Recognition of a betaproteobacterial thioesterase by a nanobody

Target, a thioesterase from Betaproteobacteria: MRKRSDIFTELEIKIPFFDVDSLHIVWHGNYIKYFEMARCQLLSLLNYDYNIMREKGYMWPVVGVEVKYIQPCLFDMDVVIRADLVEWESKLKVNYLVYDKKTGTRLTRGSTTQVAVSLETREMQFVTPESWQNAVKQYLEAKA

Starting nanobody: EVQLVESGGGLVQAGGSLRLSCVASGIDISDDLMAWYRQPPGNERDWVATIKGTTTYYADSVKGRFTVSRDNAKNTLYLQMNSLEPEDTATYYCWDNDDDIWGQGTLVTVSS

Here is the predicted structure of the unmutated complex.
Amino acid sequence: MRKRSDIFTELEIKIPFFDVDSLHIVWHGNYIKYFEMARCQLLSLLNYDYNIMREKGYMWPVVGVEVKYIQPCLFDMDVVIRADLVEWESKLKVNYLVYDKKTGTRLTRGSTTQVAVSLETREMQFVTPESWQNAVKQYLEAKA
Amino acid sequence: EVQLVESGGGLVQAGGSLRLSCVASGIDISDDLMAWYRQPPGNERDWVATIKGTTTYYADSVKGRFTVSRDNAKNTLYLQMNSLEPEDTATYYCWDNDDDIWGQGTLVTVSS
């Protein structure tokens, strides 16, 4: 199921040779790497990257990953990874779509879920940090 | 609700031209990746052309003969088909990648 968000980014990559396995397709685990690359770009867009997360006293472990493979990516394909921030108040949830840049063919879907964990107390936060929610609000206000 | 409606298909002689239209309702397609596909009789659906923003891509079999374009004011996607050949005979479908929505198709028949 695809969910769109007003908070999204698209990252273009060309599939490198070393990501391809012995079946001449992208090894299934590399999609999680592609998701993270797009998520990093999304967080930079919000001015709240992993360095800022640490500065604010939180780590943000991934607690869930879903991947659904539709069609294989091949070496040297131009693909787009779209990342949509779909939840930010209780957790950081991002939905992903990998598609062929030229044809739009849907190749892989996925999602990641992260929660904030206090570096000081080691406790999971049921509500995301105020600094994070403010970063999201500032982005939405500047976009309006 | 959201739909894509193709029109402009019909019978045309080889070497002729035809312009297909795809009108979108319920969504704004101005920034979407939009594509044309075609399904020849008894065959699988093949990619024809894509537009995203001002960038366009074409299948090798139609490059130089077909032009995809978009009129944002009319929320409409176009396919201009020139120098038509009998091999271009197919049902042509409009597709919105962002919402994964297909039109009903419009039949193009190219006679020799």
């Amino acid at each position: 199921m695809r969910k769109r968000s007003d908070i999204f980014t698209e990252l273009e990559i060309k599939i490198p040779f070393f990501d391809v396995d012995s079946l001449h397709i992208v090894w299934h685990g590399n999609y999680i790497k592609y998701f993270e690359m797009a998520r990093c770009q999304l967080l930079s867009l919000l001015n709240y990257d992993y360095n800022i997360m640490r500065e604010k006293g939180y780590m943000w472990p991934v607690v869930g990953v879903e991947v659904k493979y539709i069609q294989p990516c091949l070496f040297d394909m131009d693909v787009v990874i779209r990342a949509d921030l779909v939840e930010w108040e209780s957790k950081l949830k991002v939905n992903y779509l990998v598609y062929d840049k030229k044809t739009g063919t849907r190749l892989t879907r996925g999602s990641t879920t992260q929660v904030a964990v206090s570096l000081e107390t080691r406790e999971m936060q049921f509500v995301t940090p105020e600094s994070w929610q403010n970063a999201v609000k500032q982005y939405l206000e500047a976009k309006a | 609700e959201v739909q894509l409606v193709e029109s402009g298909g019909g019978l045309v002689q080889a070497g002729g031209s035809l312009r297909l239209s795809c009108v979108a309702s319920g969504i704004d397609i101005s920034d979407d990746l939009m594509a044309w596909y075609r399904q020849p009789p008894g065959n699988e659906r093949d990619w024809v052309a894509t537009i995203k923003g001002t960038t366009t891509y074409y299948a090798d079999s139609v490059k130089g003969r077909f032009t995809v374009s978009r009129d944002n004011a009319k929320n409409t996607l176009y396919l201009q088909m020139n120098s038509l050949e009998p091999e271009d005979t197919a049902t042509y479908y409009c597709w919105d990648n962002d919402d994964d929505i297909w039109g009903q198709g419009t039949l193009v028949t190219v006679s020799s």

The site centred on the target loop K101–R106, beside strand residues E10, L97 and Y99 and the target's N-terminal segment. Rich in lysine and arginine, it also offered exposed backbone for hydrogen bonding. The nanobody met it with all three CDRs and framework residues Y37 and W47.

All structures and binding outcomes here were computed from predicted interfaces, and none was measured. Numbering runs sequentially along each chain, without an antibody scheme. Every mutation was in the binder, and each mutant was compared with the reference, the best design up to that point.

1. T50E altered a CDR2 threonine that lay against target K102 and hydrogen-bonded to its backbone. The predicted binding call was a large loss. No reliable pose emerged. Glutamate might seem a natural partner for lysine, but the existing bond was to the main chain, and a longer, charged side chain probably could not fit the same space.

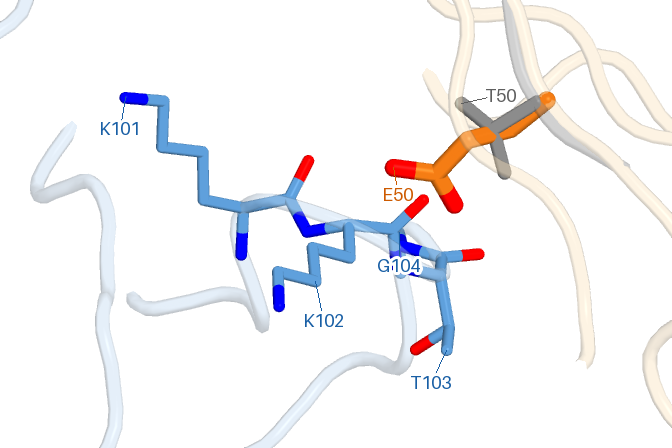
T50E overlaid on the reference pose near target K101–G104, with the old side chain gray, the new one orange and target residues blue. In every panel, a dashed line is a polar contact in that particular model; some don't hold up in repeat predictions, and the text doesn't count them.

2. D31K reversed the charge of a CDR1 residue that had no consistent target contact. When it was modeled, the stability of the complex was essentially unaffected, and the reference was kept. K31 also stayed clear of the target, which probably explained the tolerance, although binder N97 lost its hydrogen bond to the backbone of target G104.

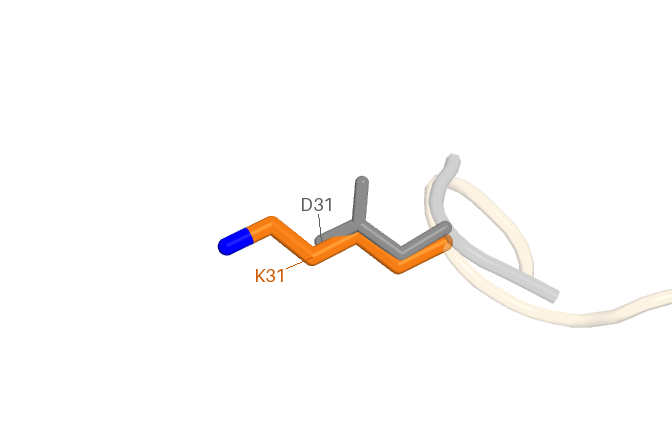
D31K, with no target residue near enough to be drawn.

3. L33V shortened a CDR1 leucine resting on target Y99 and G104, while D100G removed a CDR3 side chain that lay along target R106 and formed a salt bridge with it. With both present, the binder's hold was predicted to loosen greatly. The complex could not be modeled with confidence. Valine's shorter reach, the missing carboxylate or glycine's flexibility could each have contributed.

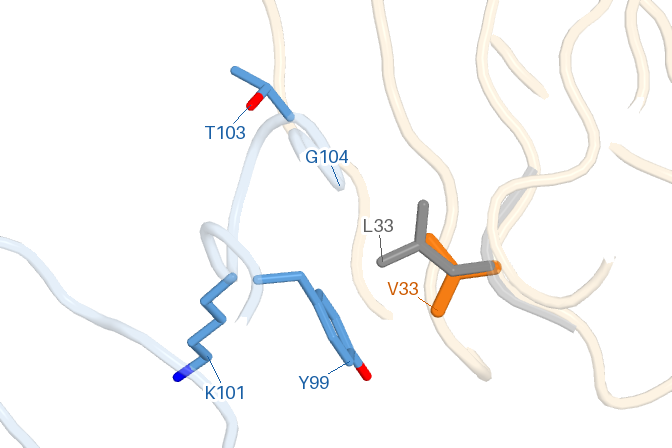
L33V overlaid on the reference pose near target Y99, K101, T103 and G104.

4. L33T changed the same leucine, and Y57W enlarged a CDR2 tyrosine that rested against target K101 and K102. Predicted affinity turned out far lower, with no dependable pose. Threonine offers less nonpolar surface than leucine, and tryptophan may have been too bulky beside the lysines, but their effects could not be separated.

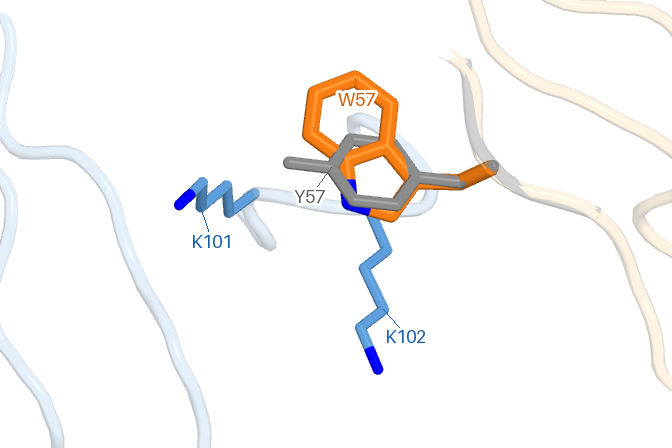
Y57W overlaid on the reference pose beside target K101 and K102.

5. L33R put a charge in place of the leucine touching target Y99 and G104, and D100S replaced the acidic partner of target R106. The computed call was a heavy loss, and the binder's placement became uncertain. The pair added a positive charge and removed a negative one opposite a basic loop, which may have compounded any disruption of packing.

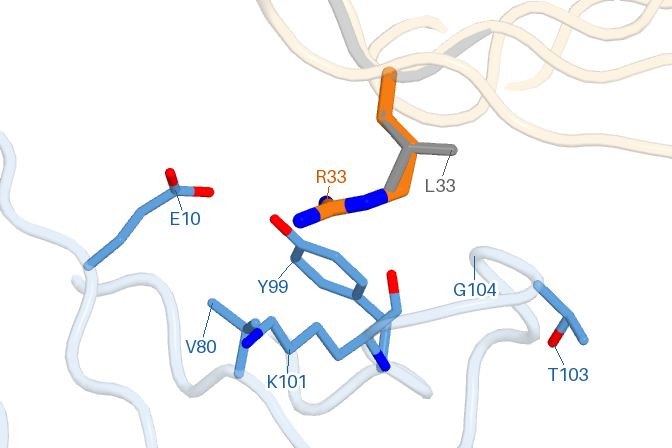
L33R overlaid on the reference pose near target E10, V80, Y99 and G104.

6. D98S replaced a CDR3 aspartate that formed salt bridges with target R4 and R82 and a backbone hydrogen bond with target R2. In the model, the complex was stabilized, and this mutant became the reference. S98 lay against target R4 and made a backbone hydrogen bond to target R106. Binder D32 gained a salt bridge with target R4 and binder W95 reached target R106, while binder D100 lost its salt bridge. A small neutral residue apparently let the loop settle differently, outweighing the ion pairs given up.

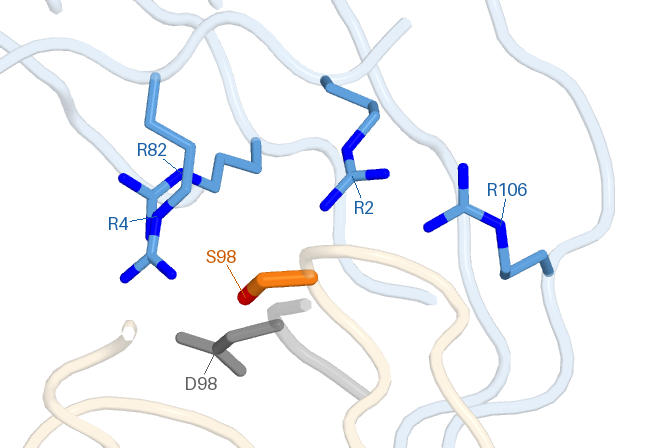
D98S with target R2, R4, R82 and R106.

7. D99N and D100T neutralized adjacent CDR3 aspartates, the first now paired with target R4 and the second lying against target R106. Given these mutations, the hold was expected to loosen sharply. No trustworthy pose was found. With D98 already gone, stripping the remaining acids from this stretch may have left too little to complement the target's arginines.

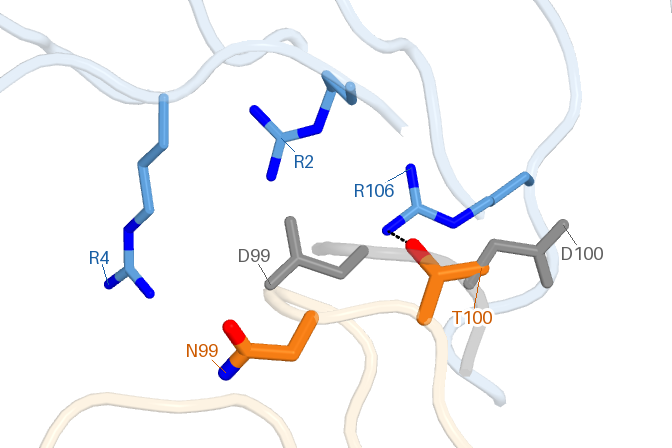
D99N and D100T with target R2, R4 and R106.

8. K52N removed a CDR2 salt bridge with target E10. It came with N97Q, which lengthened a CDR3 residue that touched target G104, hydrogen-bonded to its backbone and made a backbone bond to target R106. Computed affinity turned out higher, and both mutations entered the reference. N52 only grazed target E10 and Y99. Q97 kept the earlier bonds, added one to target R4 and lay against target L97, Y99, G104 and R106. Binder Y37 lost its bond to the backbone of target T103, and binder D99 its salt bridge. Glutamine's extra methylene plausibly filled space while preserving the amide, though neither mutation was tested alone.

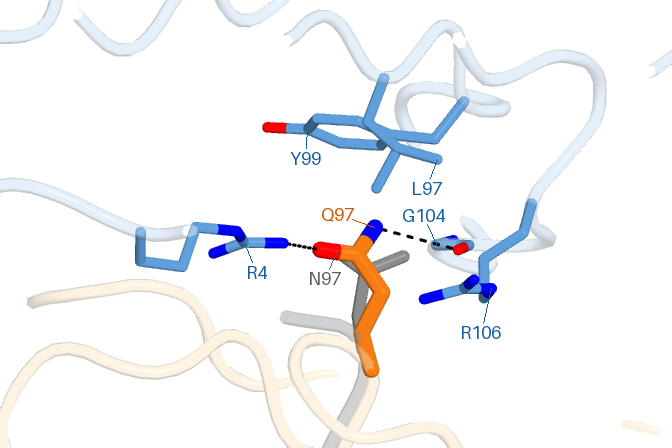
N97Q among target R4, L97, Y99, G104 and R106.

9. D32E extended a CDR1 aspartate that by then formed a salt bridge with target R2, and Y57V removed the ring lying against target K101 and K102. The predicted call was a severe loss, without a credible pose. Valine probably could not cover the lysines' hydrocarbon stems as tyrosine had, although the longer acid might also have misaligned its salt bridge.

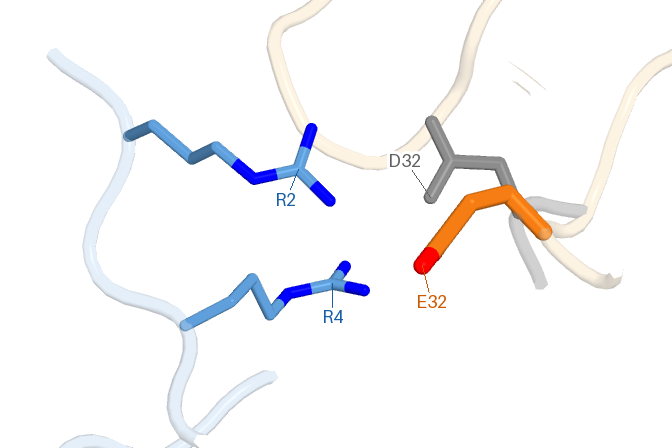
D32E overlaid on the reference pose near target R2 and R4.

10. L33Q alone changed the leucine on target Y99 and G104. When it was modeled, the complex was strongly destabilized and had no well-defined arrangement. This mutant isolated position 33. An aromatic ring and a glycine suit a close-fitting hydrocarbon, so the polar amide was probably a poor substitute. A need for leucine's shape and greasiness also fitted the earlier results with valine, threonine and arginine.

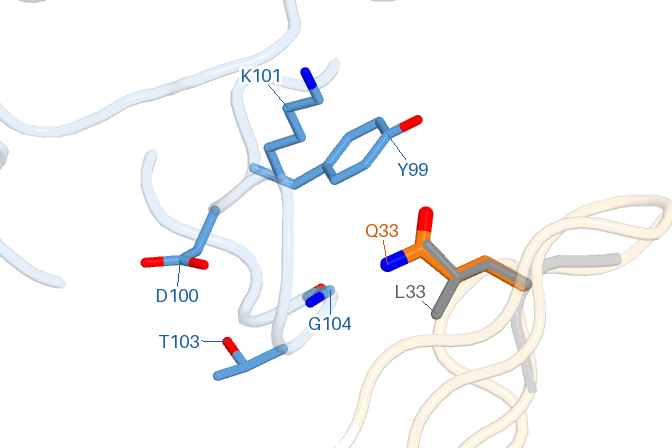
L33Q overlaid on the reference pose near target Y99, K101, T103 and G104.

11. D31K was tried again at the CDR1 position that lacked steady contacts, now with S98K, which replaced a serine hydrogen-bonded to target R2. With the pair present, the hold was predicted to tighten, and both were carried forward. K31 just brushed target D6, and K98 lay against target R4. Binder D100 regained its salt bridge with target R106, while binder Q97 lost its contact with target L97 and its backbone bond to target R106. The earlier neutrality of D31K pointed toward S98K, but the background had since changed. Charge alone did not explain a lysine beside an arginine; as with serine, the benefit may have come from repositioning the loop.

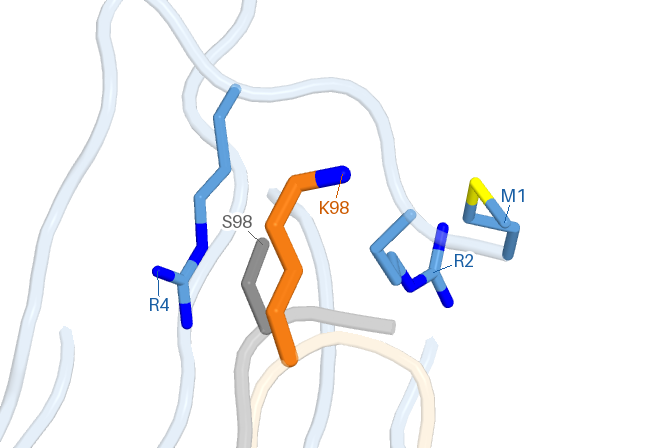
S98K with target M1, R2 and R4.

12. W95S removed a large CDR3 ring that rested on target G104 and R106. Predicted affinity proved much lower, and the binder could not be placed reliably. Glycine lets a flat ring approach the backbone closely, and arginine offers a long surface to lie against. Serine presumably left a gap at both.

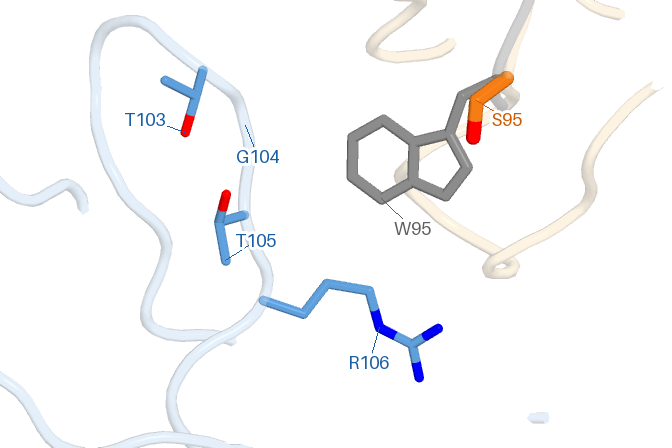
W95S overlaid on the reference pose beside target T103–R106.

13. T50A deleted the hydroxyl that bonded to the backbone of target K102, and D99R reversed the charge of a residue now touching target M1. The computed call was a large loss, with no convincing pose. Losing the hydrogen bond would be consistent with the T50E result, but an added arginine near the target's basic N-terminus could equally have been responsible.

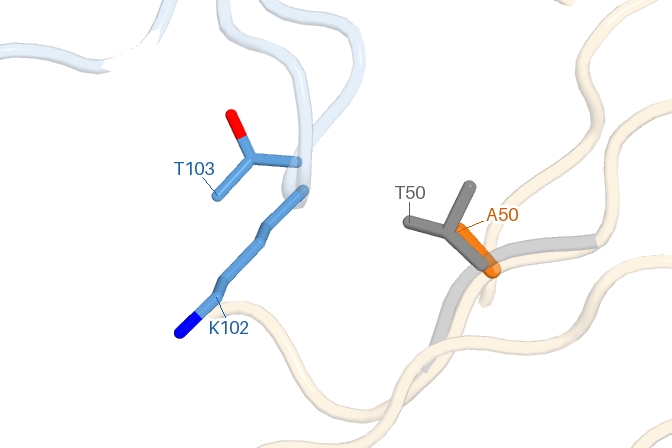
T50A overlaid on the reference pose beside target K102 and T103.

14. N52E changed a residue in marginal contact with target E10 and Y99. Q97W replaced the glutamine that lay against target Y99, G104 and R106 and bonded to the G104 backbone. Once modeled, the complex was greatly destabilized, and its geometry was uncertain. Glutamate may have been repelled by target E10, while tryptophan may have overfilled a space suited to a slender amide.

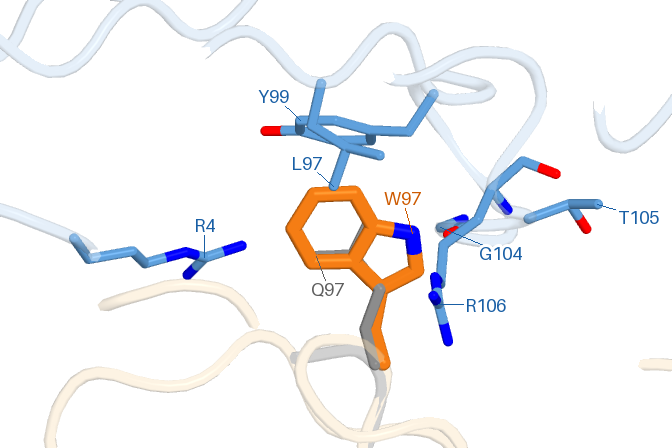
Q97W overlaid on the reference pose among target R4, L97, Y99 and G104–R106.

15. L33V again shortened the leucine on target Y99 and G104, this time with D100N, which neutralized the salt-bridge partner of target R106. With both in place, the hold was expected to slacken greatly, and no reliable pose resulted. Asparagine preserved aspartate's shape, so lost charge, poorer packing at position 33, or both were the likely causes.

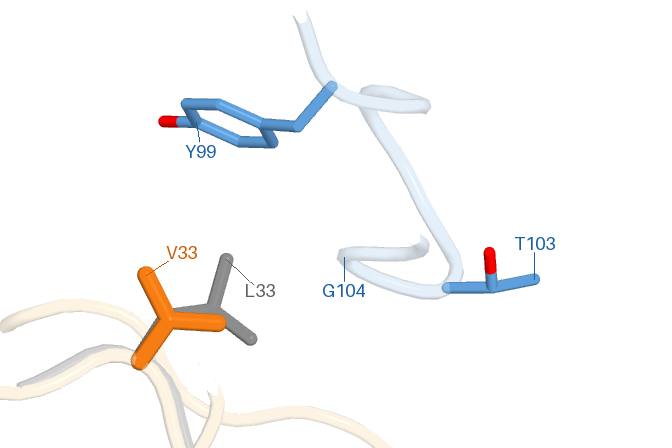
L33V overlaid on the reference pose near target Y99, T103 and G104.

The best design overall was mutant 11, which differed from the start by D31K, K52N, N97Q and D98K. It was predicted to bind far better than the starting nanobody, through a confidently modeled interface.

Final sequence: EVQLVESGGGLVQAGGSLRLSCVASGIDISKDLMAWYRQPPGNERDWVATINGTTTYYADSVKGRFTVSRDNAKNTLYLQMNSLEPEDTATYYCWDQKDDIWGQGTLVTVSS

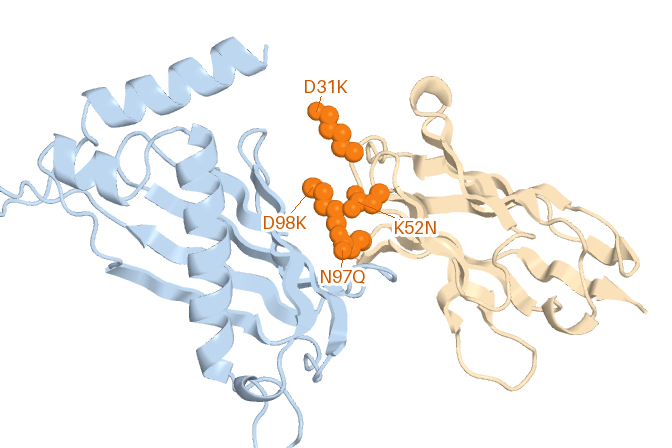
The final complex, with the target pale blue, the binder pale orange and the side chains that differ from the start as orange spheres.

The predictions favored a binder fitted closely around the target's K101–R106 loop. Single mutations gave the clearest support to leucine at binder position 33, against target Y99 and G104, and tryptophan at 95, against target G104 and R106. They also favored threonine over glutamate at 50, where it bonded to the backbone of target K102. Binder W47, never varied, covered target K102 and T103. Paired mutations gave weaker support to tyrosine at 57 along the target's lysines, glutamine at 97 reaching the target G104 backbone, and aspartate at 99 and 100, the latter paired with target R106.

Binder positions 31, 52 and 98 had more latitude, and the starting salt bridges at 52 and 98 were dispensable in the models. The changes to avoid were smaller or polar residues at 33 and 95 and a long acid at 50, and, less certainly, a bulky ring at 97 or loss of the acids at 99 and 100. Although the site was basic, the predictions favored close packing and well-placed hydrogen bonds over negative charge for its own sake.